Designing a nanobody against a molybdopterin synthase sulfur carrier subunit

Our target was the sulfur carrier subunit of molybdopterin synthase from a Myxococcales bacterium. The site spanned strands, loops and a helical face, mixing hydrophobic and charged side chains. Every structure and outcome here came from a computer prediction, and none was measured.

The target sequence: MVEGRFGVQTPFQTLSSDSRLMGIEVLLFGPLAESFGAECLRMDYVEGMRCADLHAQLHQLRPDLSSLLDSCRWAQNHRFVSLDSLVMRTDELAVIPPVAGG

The starting nanobody: QVQLVESGGGLVQAGGSLRLSCAASGFTVSTRAMGWYRQAPGKEREFVAAIIGLIDKTYYADSVKGRFTISRDNAKNTVYLQMNSLKPEDTAVYYCAVYIPISRNSGDDYDYWGQGTQVTVSS

Backbone model:
Amino acid sequence: MVEGRFGVQTPFQTLSSDSRLMGIEVLLFGPLAESFGAECLRMDYVEGMRCADLHAQLHQLRPDLSSLLDSCRWAQNHRFVSLDSLVMRTDELAVIPPVAGG
Amino acid sequence: QVQLVESGGGLVQAGGSLRLSCAASGFTVSTRAMGWYRQAPGKEREFVAAIIGLIDKTYYADSVKGRFTISRDNAKNTVYLQMNSLKPEDTAVYYCAVYIPISRNSGDDYDYWGQGTQVTVSS
């Protein structure tokens, strides 16, 4: 009778195997990671999405962090990018707060 | 418990319209990415349309852009696919789907799917 405590159980479900339907990993650092209690979030993704869309989702999830979020930069595959950058399903994404003392 | 129930499929003549519904339970449609996919016989399942509930933004496959509209009714916890100017190539079983992220250290991620509703477009 051991079961996962995070998961949602349903009578009909299919494990995601070949299709990366609507999830993407976003790495969080510094005060963002502390505030979310996690160093990585799996966020809703659709092909054609830009970093701005993920940024907007973070604002909706944590409106109390709006000022911090607006000060962060996005990195895509280890390079800083603009919010207009197109997100590919295989990208490594990170949200990086400003450097302390800077 | 997450459940998705599609309805509204049927037989329609080319050029006609049809509205599919996806009634959701076990989560709130306004906070999740939901989408429509379709699978024709002998073909791979393909993306049709999606809505990112949290930011109310929609996305479409090129083959349906301008003809199909995804929308939602939060009060009924339901997502819709309005299909206009239907073509025989649109014939398929249509599936509603939701991705619910199990953040960070959960077990397997799950995509939740309905059982599908058949759409047949006659020439």
């Amino acid at each position: 009778m051991v079961e996962g405590r995070f998961g949602v159980q349903t009578p009909f479900q299919t494990l995601s195997s070949d299709s990366r339907l609507m999830g993407i990993e976003v790495l969080l650092f510094g005060p963002l990671a502390e505030s979310f209690g996690a160093e990585c979030l799996r966020m809703d993704y659709v092909e054609g999405m830009r970093c701005a869309d993920l940024h907007a989702q973070l604002h909706q999830l944590r409106p109390d962090l709006s000022s911090l979020l607006d000060s962060c930069r996005w990195a895509q595959n280890h390079r800083f990018v603009s919010l207009d950058s197109l997100v590919m399903r295989t990208d490594e994404l990170a949200v990086i707060p400003p450097v302390a003392g800077g | 418990q997450v459940q998705l129930v599609e309805s509204g499929g049927g037989l329609v003549q080319a050029g006609g319209s049809l509205r599919l519904s996806c009634a959701a339970s076990g989560f709130t449609v306004s906070t999740r990415a939901m989408g429509w996919y379709r699978q024709a016989p002998g073909k791979e399942r393909e993306f049709v349309a999606a809505i990112i509930g949290l930011i109310d933004k929609t996305y479409y496959a090129d083959s349906v852009k301008g003809r199909f509209t995804i929308s939602r009714d939060n009060a009924k916890n339901t997502v819709y696919l309005q299909m206009n100017s239907l073509k025989p190539e649109d014939t398929a079983v249509y599936y509603c789907a939701v991705y619910i992220p199990i953040s960070r250290n959960s077990g397997d991620d799950y995509d939740y799917w309905g059982q599908g509703t058949q759409v047949t477009v006659s020439s």

Numbering runs sequentially along each chain, without an antibody scheme. Edited residues belong to the binder, and their contact partners to the target.

We began with Y59F + N105S. Tyr59, in CDR2, lay against the target's Val46, Gly48 and Met49 and hydrogen-bonded to Asp53, while Asn105, in CDR3, had no lasting partner. Predicted affinity rose, and this mutant became the running best. In a shifted pose, Phe59 kept the packing without the hydrogen bond, and Ser105 remained free. That bond seemed dispensable, but the contacts did not explain the gain.

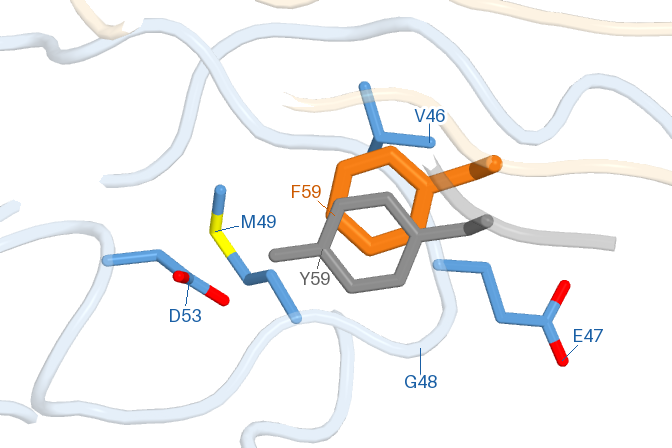
Y59F near the target's Val46, Met49 and Asp53, with the old side chain gray, the new one orange and target residues blue. Here and below, any dashes link polar atoms that lie close in one sampled model; a bond that most other predictions lack is treated as absent in the text.

Next came L54N + D109E. Leu54, in CDR2, rested on the target's helical Gln57, Gln60 and Leu61, and Asp109, in CDR3, packed and formed a salt bridge with Arg42. Predicted affinity fell sharply. Asn54 lost Leu61, while Glu109 kept only the salt bridge. A polar amide probably suited the leucine poorly, though either edit could have been responsible.

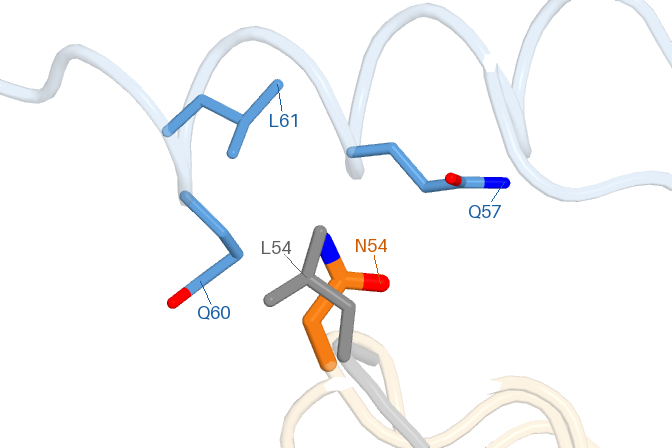
L54N beside the target's Gln57, Gln60 and Leu61.

In I52F + Y99E, CDR2's Ile52 had touched the target's Val46 and Gln57, and CDR3's Tyr99 had covered Leu21, Met22 and Gly23. The pair was expected to hurt badly. No reliable pose emerged, so crowding by phenylalanine and a charge against a hydrophobic loop were only possible explanations.

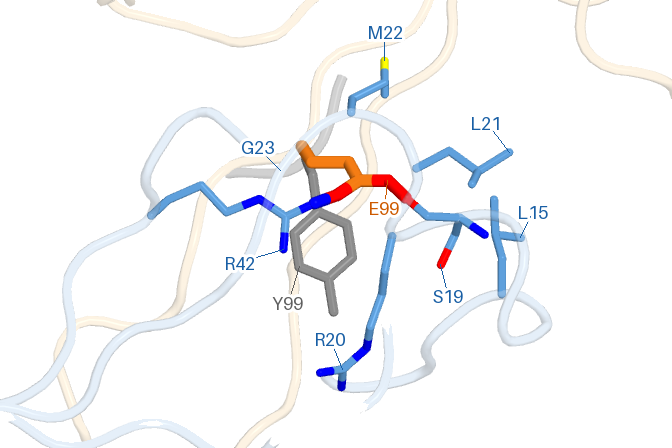
Y99E with the target's Leu21, Met22 and Gly23.

I52Y + D111Y replaced the same isoleucine, along with CDR3's Asp111, which sat against the target's Thr14 and Leu15. Modelled affinity dropped steeply. The binder could not be placed with confidence, perhaps again because a ring did not fit at position 52.

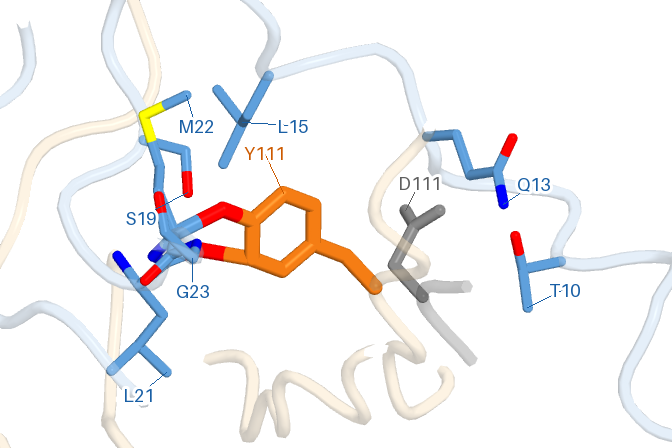
D111Y near the target's Gln13, Leu15 and Leu21.

Then came A33L + F59Y. Ala33, in CDR1, touched the target's Asp44 and made a backbone hydrogen bond to it, and Phe59 lay on Val46, Gly48 and Met49. This was expected to help, and it became the running best, with Ser105 retained. The pose moved. Leu33 gave up the backbone bond but reached Met22, Asp44, Tyr45 and Val46, and Tyr59 regained its bond to Asp53. Leucine plausibly filled space that alanine had left empty, although the edits' contributions could not be separated.

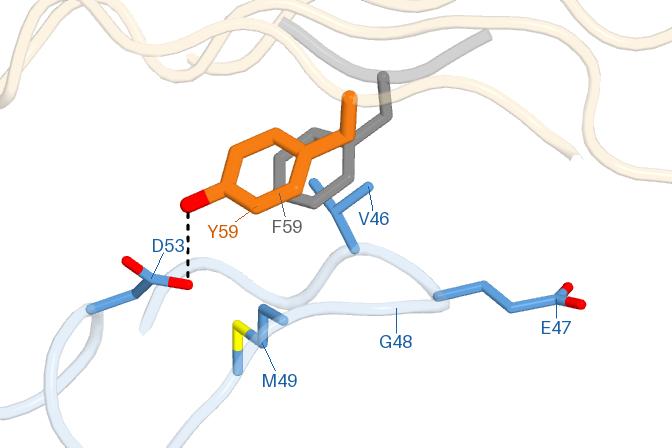
F59Y near the target's Val46, Met49 and Asp53.

L33F + I52L altered that leucine and Ile52, which now touched the target's Asp44 and Val46. Predicted affinity fell a long way. Phe33 gained Met49 but lost Met22 and Tyr45, and Leu52 touched only Gln57. Both remained hydrophobic, which suggested that shape mattered here.

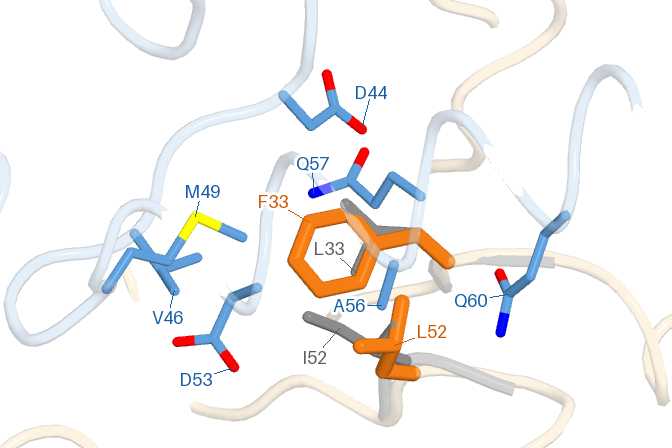
L33F + I52L near the target's Asp44, Val46 and Gln57, with the old binder laid onto the new pose.

With L33Y + Y99M, both original residues had contacted the target's Met22 and Asp44, and Tyr99 also lay on Gly23. The computed result was a large loss of affinity. There was no trustworthy pose to inspect, though a ring at 33 may again have been too bulky.

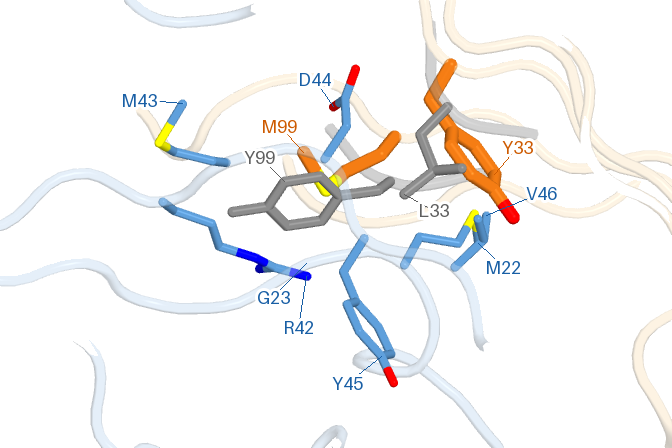
L33Y + Y99M around the target's Met22, Gly23, Asp44 and Val46.

I55V + S105T changed CDR2's Ile55, seated on the target's Asp53, Ala56 and Gln57, and Ser105, which only grazed Ala38, Cys40 and Leu41. Predicted affinity declined. The shorter Val55 lost Asp53, Thr105 settled on Ala38, and in the altered pose the binder's Arg104 stopped packing on Arg42. Either edit might have loosened the fit.

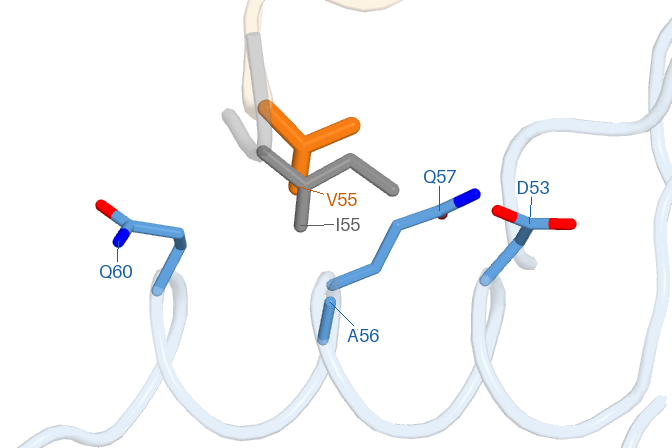
I55V against the target's Asp53, Ala56 and Gln57.

R104I + S105R changed the same serine and its neighbor. Arg104 hydrogen-bonded to the backbone of the target's Arg42, packed on Arg42 and Leu61, and formed a salt bridge with Asp44. These edits were expected to hurt. The binder shifted, Ile104 held no stable contact, and Arg105 merely brushed Arg42. Apparently an arginine one position along could not do the same job.

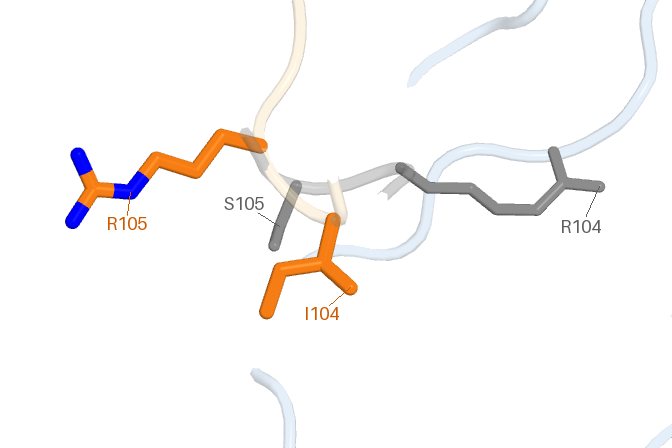
R104I + S105R with the old binder laid onto the new pose and no target residue close enough to draw.

M34I + R104D paired that well-connected arginine with CDR1's Met34, which scarcely reached the target's Met22. Predicted affinity plunged. Neither new residue kept a partner, and the pose changed. An aspartate would likely have been repelled by Asp44, the arginine's former partner.

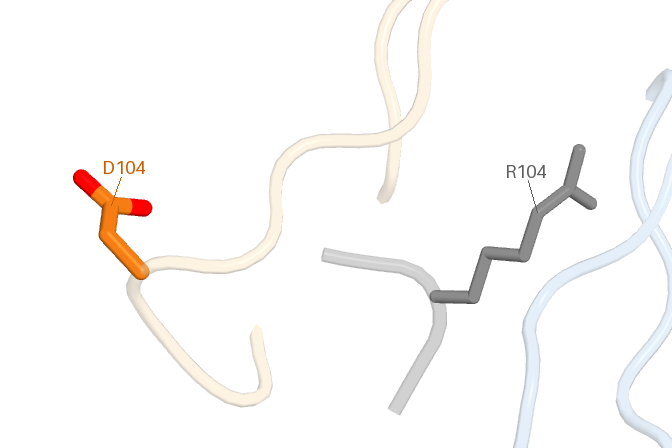
R104D with the old binder laid onto the new pose and no target residue within drawing range.

In L54F + Y110F, Leu54 had leaned on the target's Gln57, Gln60 and Leu61, whereas CDR3's Tyr110 had no steady contact. Expected affinity was much lower. Phe54 lost Gln57, Phe110 stayed unengaged, and the binder's Leu33 slid off Met22 and Tyr45. The ring may have displaced the binder, though an indirect effect from position 110 remained possible.

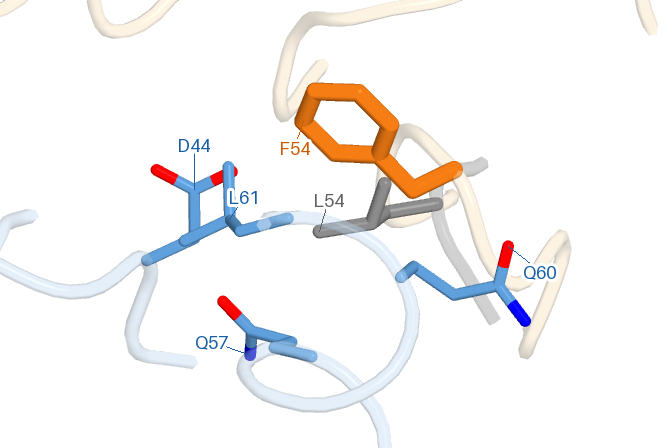
L54F beside the target's Gln57, Gln60 and Leu61.

Y99V + D109K removed Tyr99 from the target's Met22, Gly23 and Asp44, and Asp109 from salt bridges with Arg20 and Arg42. The prediction was a severe fall in affinity. In the new pose Val99 reached only Met22, while Lys109 packed on Arg42 and paired with Asp44. That new salt bridge apparently could not offset the lost bridges and thinner packing.

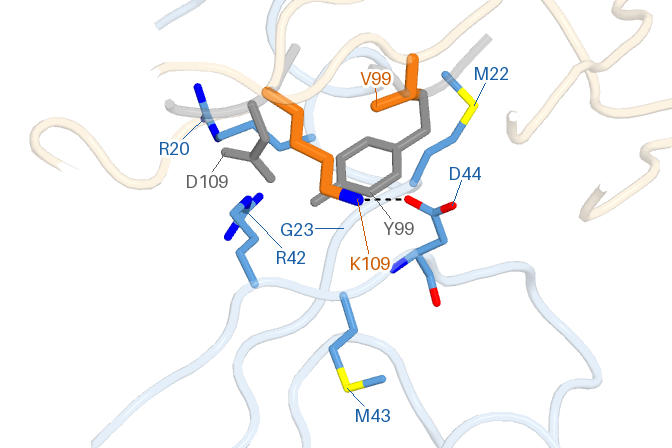
Y99V + D109K among the target's Arg20, Met22, Arg42 and Asp44.

L33F + R104T revisited two residues flanking the target's Asp44, with Leu33 also on Met22, Tyr45 and Val46, and Arg104 on Arg42 and Leu61. Together they were expected to hurt greatly. As the binder moved, Phe33 kept only Met22 and Asp44, and Thr104 just skimmed Cys40, Leu41 and Arg42. Threonine presumably lacked the needed reach and charge.

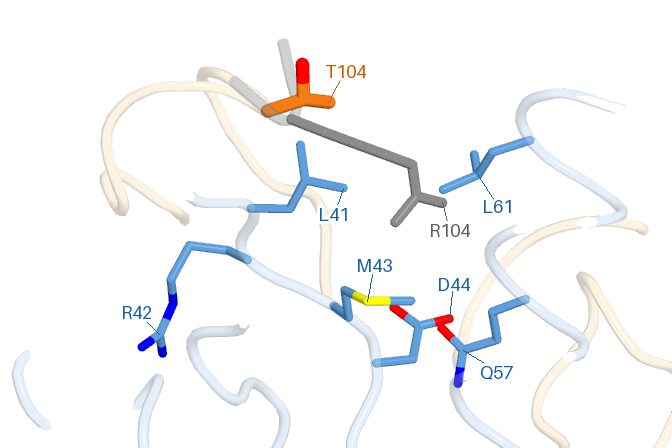
R104T near the target's Leu41, Arg42 and Asp44.

I52F + K57Y changed Ile52, on the target's Asp44 and Val46, and CDR2's Lys57, which formed a salt bridge with Asp53. Predicted affinity fell heavily. As with the earlier rings at 52, no dependable pose appeared, and the lost charge may have added to the cost.

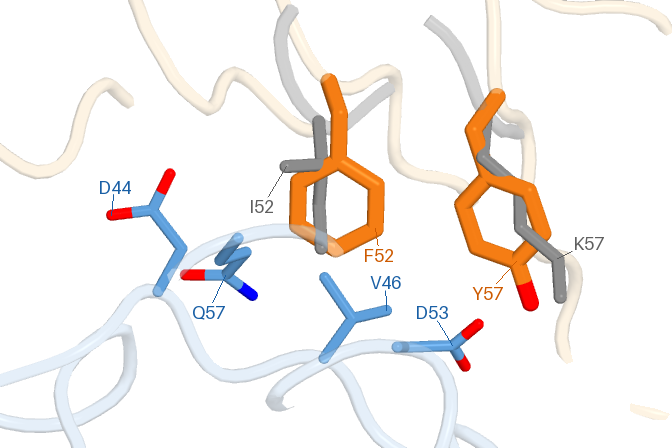
I52F + K57Y laid onto the earlier design's pose, with the target's Asp44, Val46, Asp53 and Gln57.

L33A + R104V shortened Leu33, on the target's Met22 and Asp44 through Val46, and Arg104, on Arg42, Asp44 and Leu61. Computed affinity dropped markedly. The pose shifted, with Ala33 recovering its backbone bond but touching only Asp44, and Val104 touching only Cys40. Both side chains were probably too short to maintain the interface.

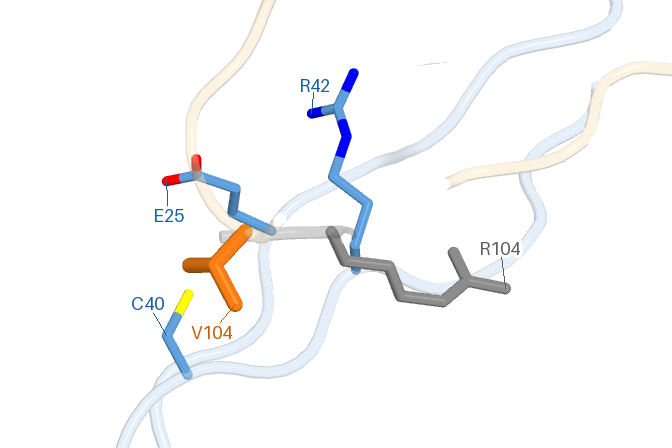
R104V near the target's Cys40 and Arg42, with the old binder laid onto the new pose.

D109K + D111V replaced two acids. Asp109 bridged to the target's Arg20 and Arg42, while Asp111 packed on Ser19, Arg20 and Met22 and hydrogen-bonded to the backbone of Leu21 and Met22. Predicted affinity fell. The binder repositioned, leaving Lys109 barely at Ser17 and Val111 on Leu21. Lysine likely suited the arginines poorly, and valine's side chain could not accept hydrogen bonds.

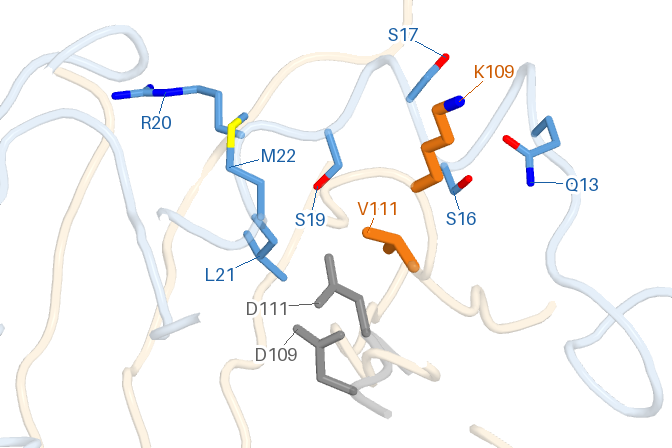
D109K + D111V near the target's Ser17, Arg20, Leu21 and Met22.

The overall best therefore came from the A33L + F59Y mutant. With Tyr59 restored, it differed from the start only by A33L + N105S. Its interface was confidently modelled, and its predicted affinity was far higher than the start's.

The final sequence: QVQLVESGGGLVQAGGSLRLSCAASGFTVSTRLMGWYRQAPGKEREFVAAIIGLIDKTYYADSVKGRFTISRDNAKNTVYLQMNSLKPEDTAVYYCAVYIPISRSSGDDYDYWGQGTQVTVSS

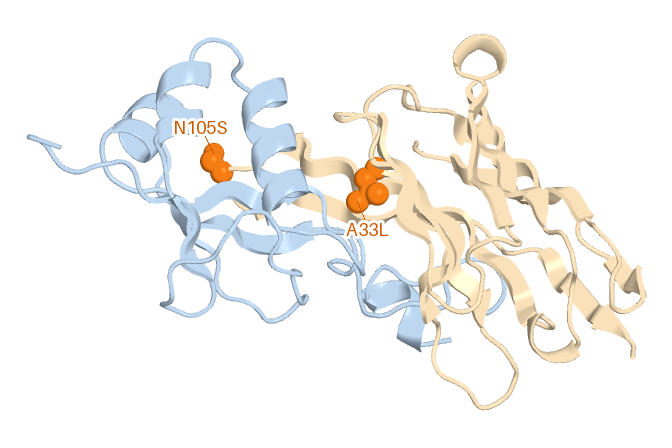
The final complex, with the target pale blue, the binder pale orange and side chains differing from the start as orange spheres.

So what did this target want? Because edits came in pairs, the lessons were inferences. The predictions favored aliphatic side chains of the right shape: the binder's Leu33 and Ile52 around the target's Val46, and Leu54 and Ile55 along its helix. They favored the binder's Tyr99 over Met22 and Gly23, while position 59 accommodated either tyrosine or phenylalanine beside Met49.

They also favored matched charges, with the binder's Arg104 facing Asp44, Lys57 facing Asp53, and Asp109 facing Arg20 and Arg42, plus Asp111 bonding to the target's loop backbone. The changes to avoid, by these predictions, were rings at binder positions 33, 52 and 54, loss of the ring at 99, replacement of Arg104, and charge reversal at 109.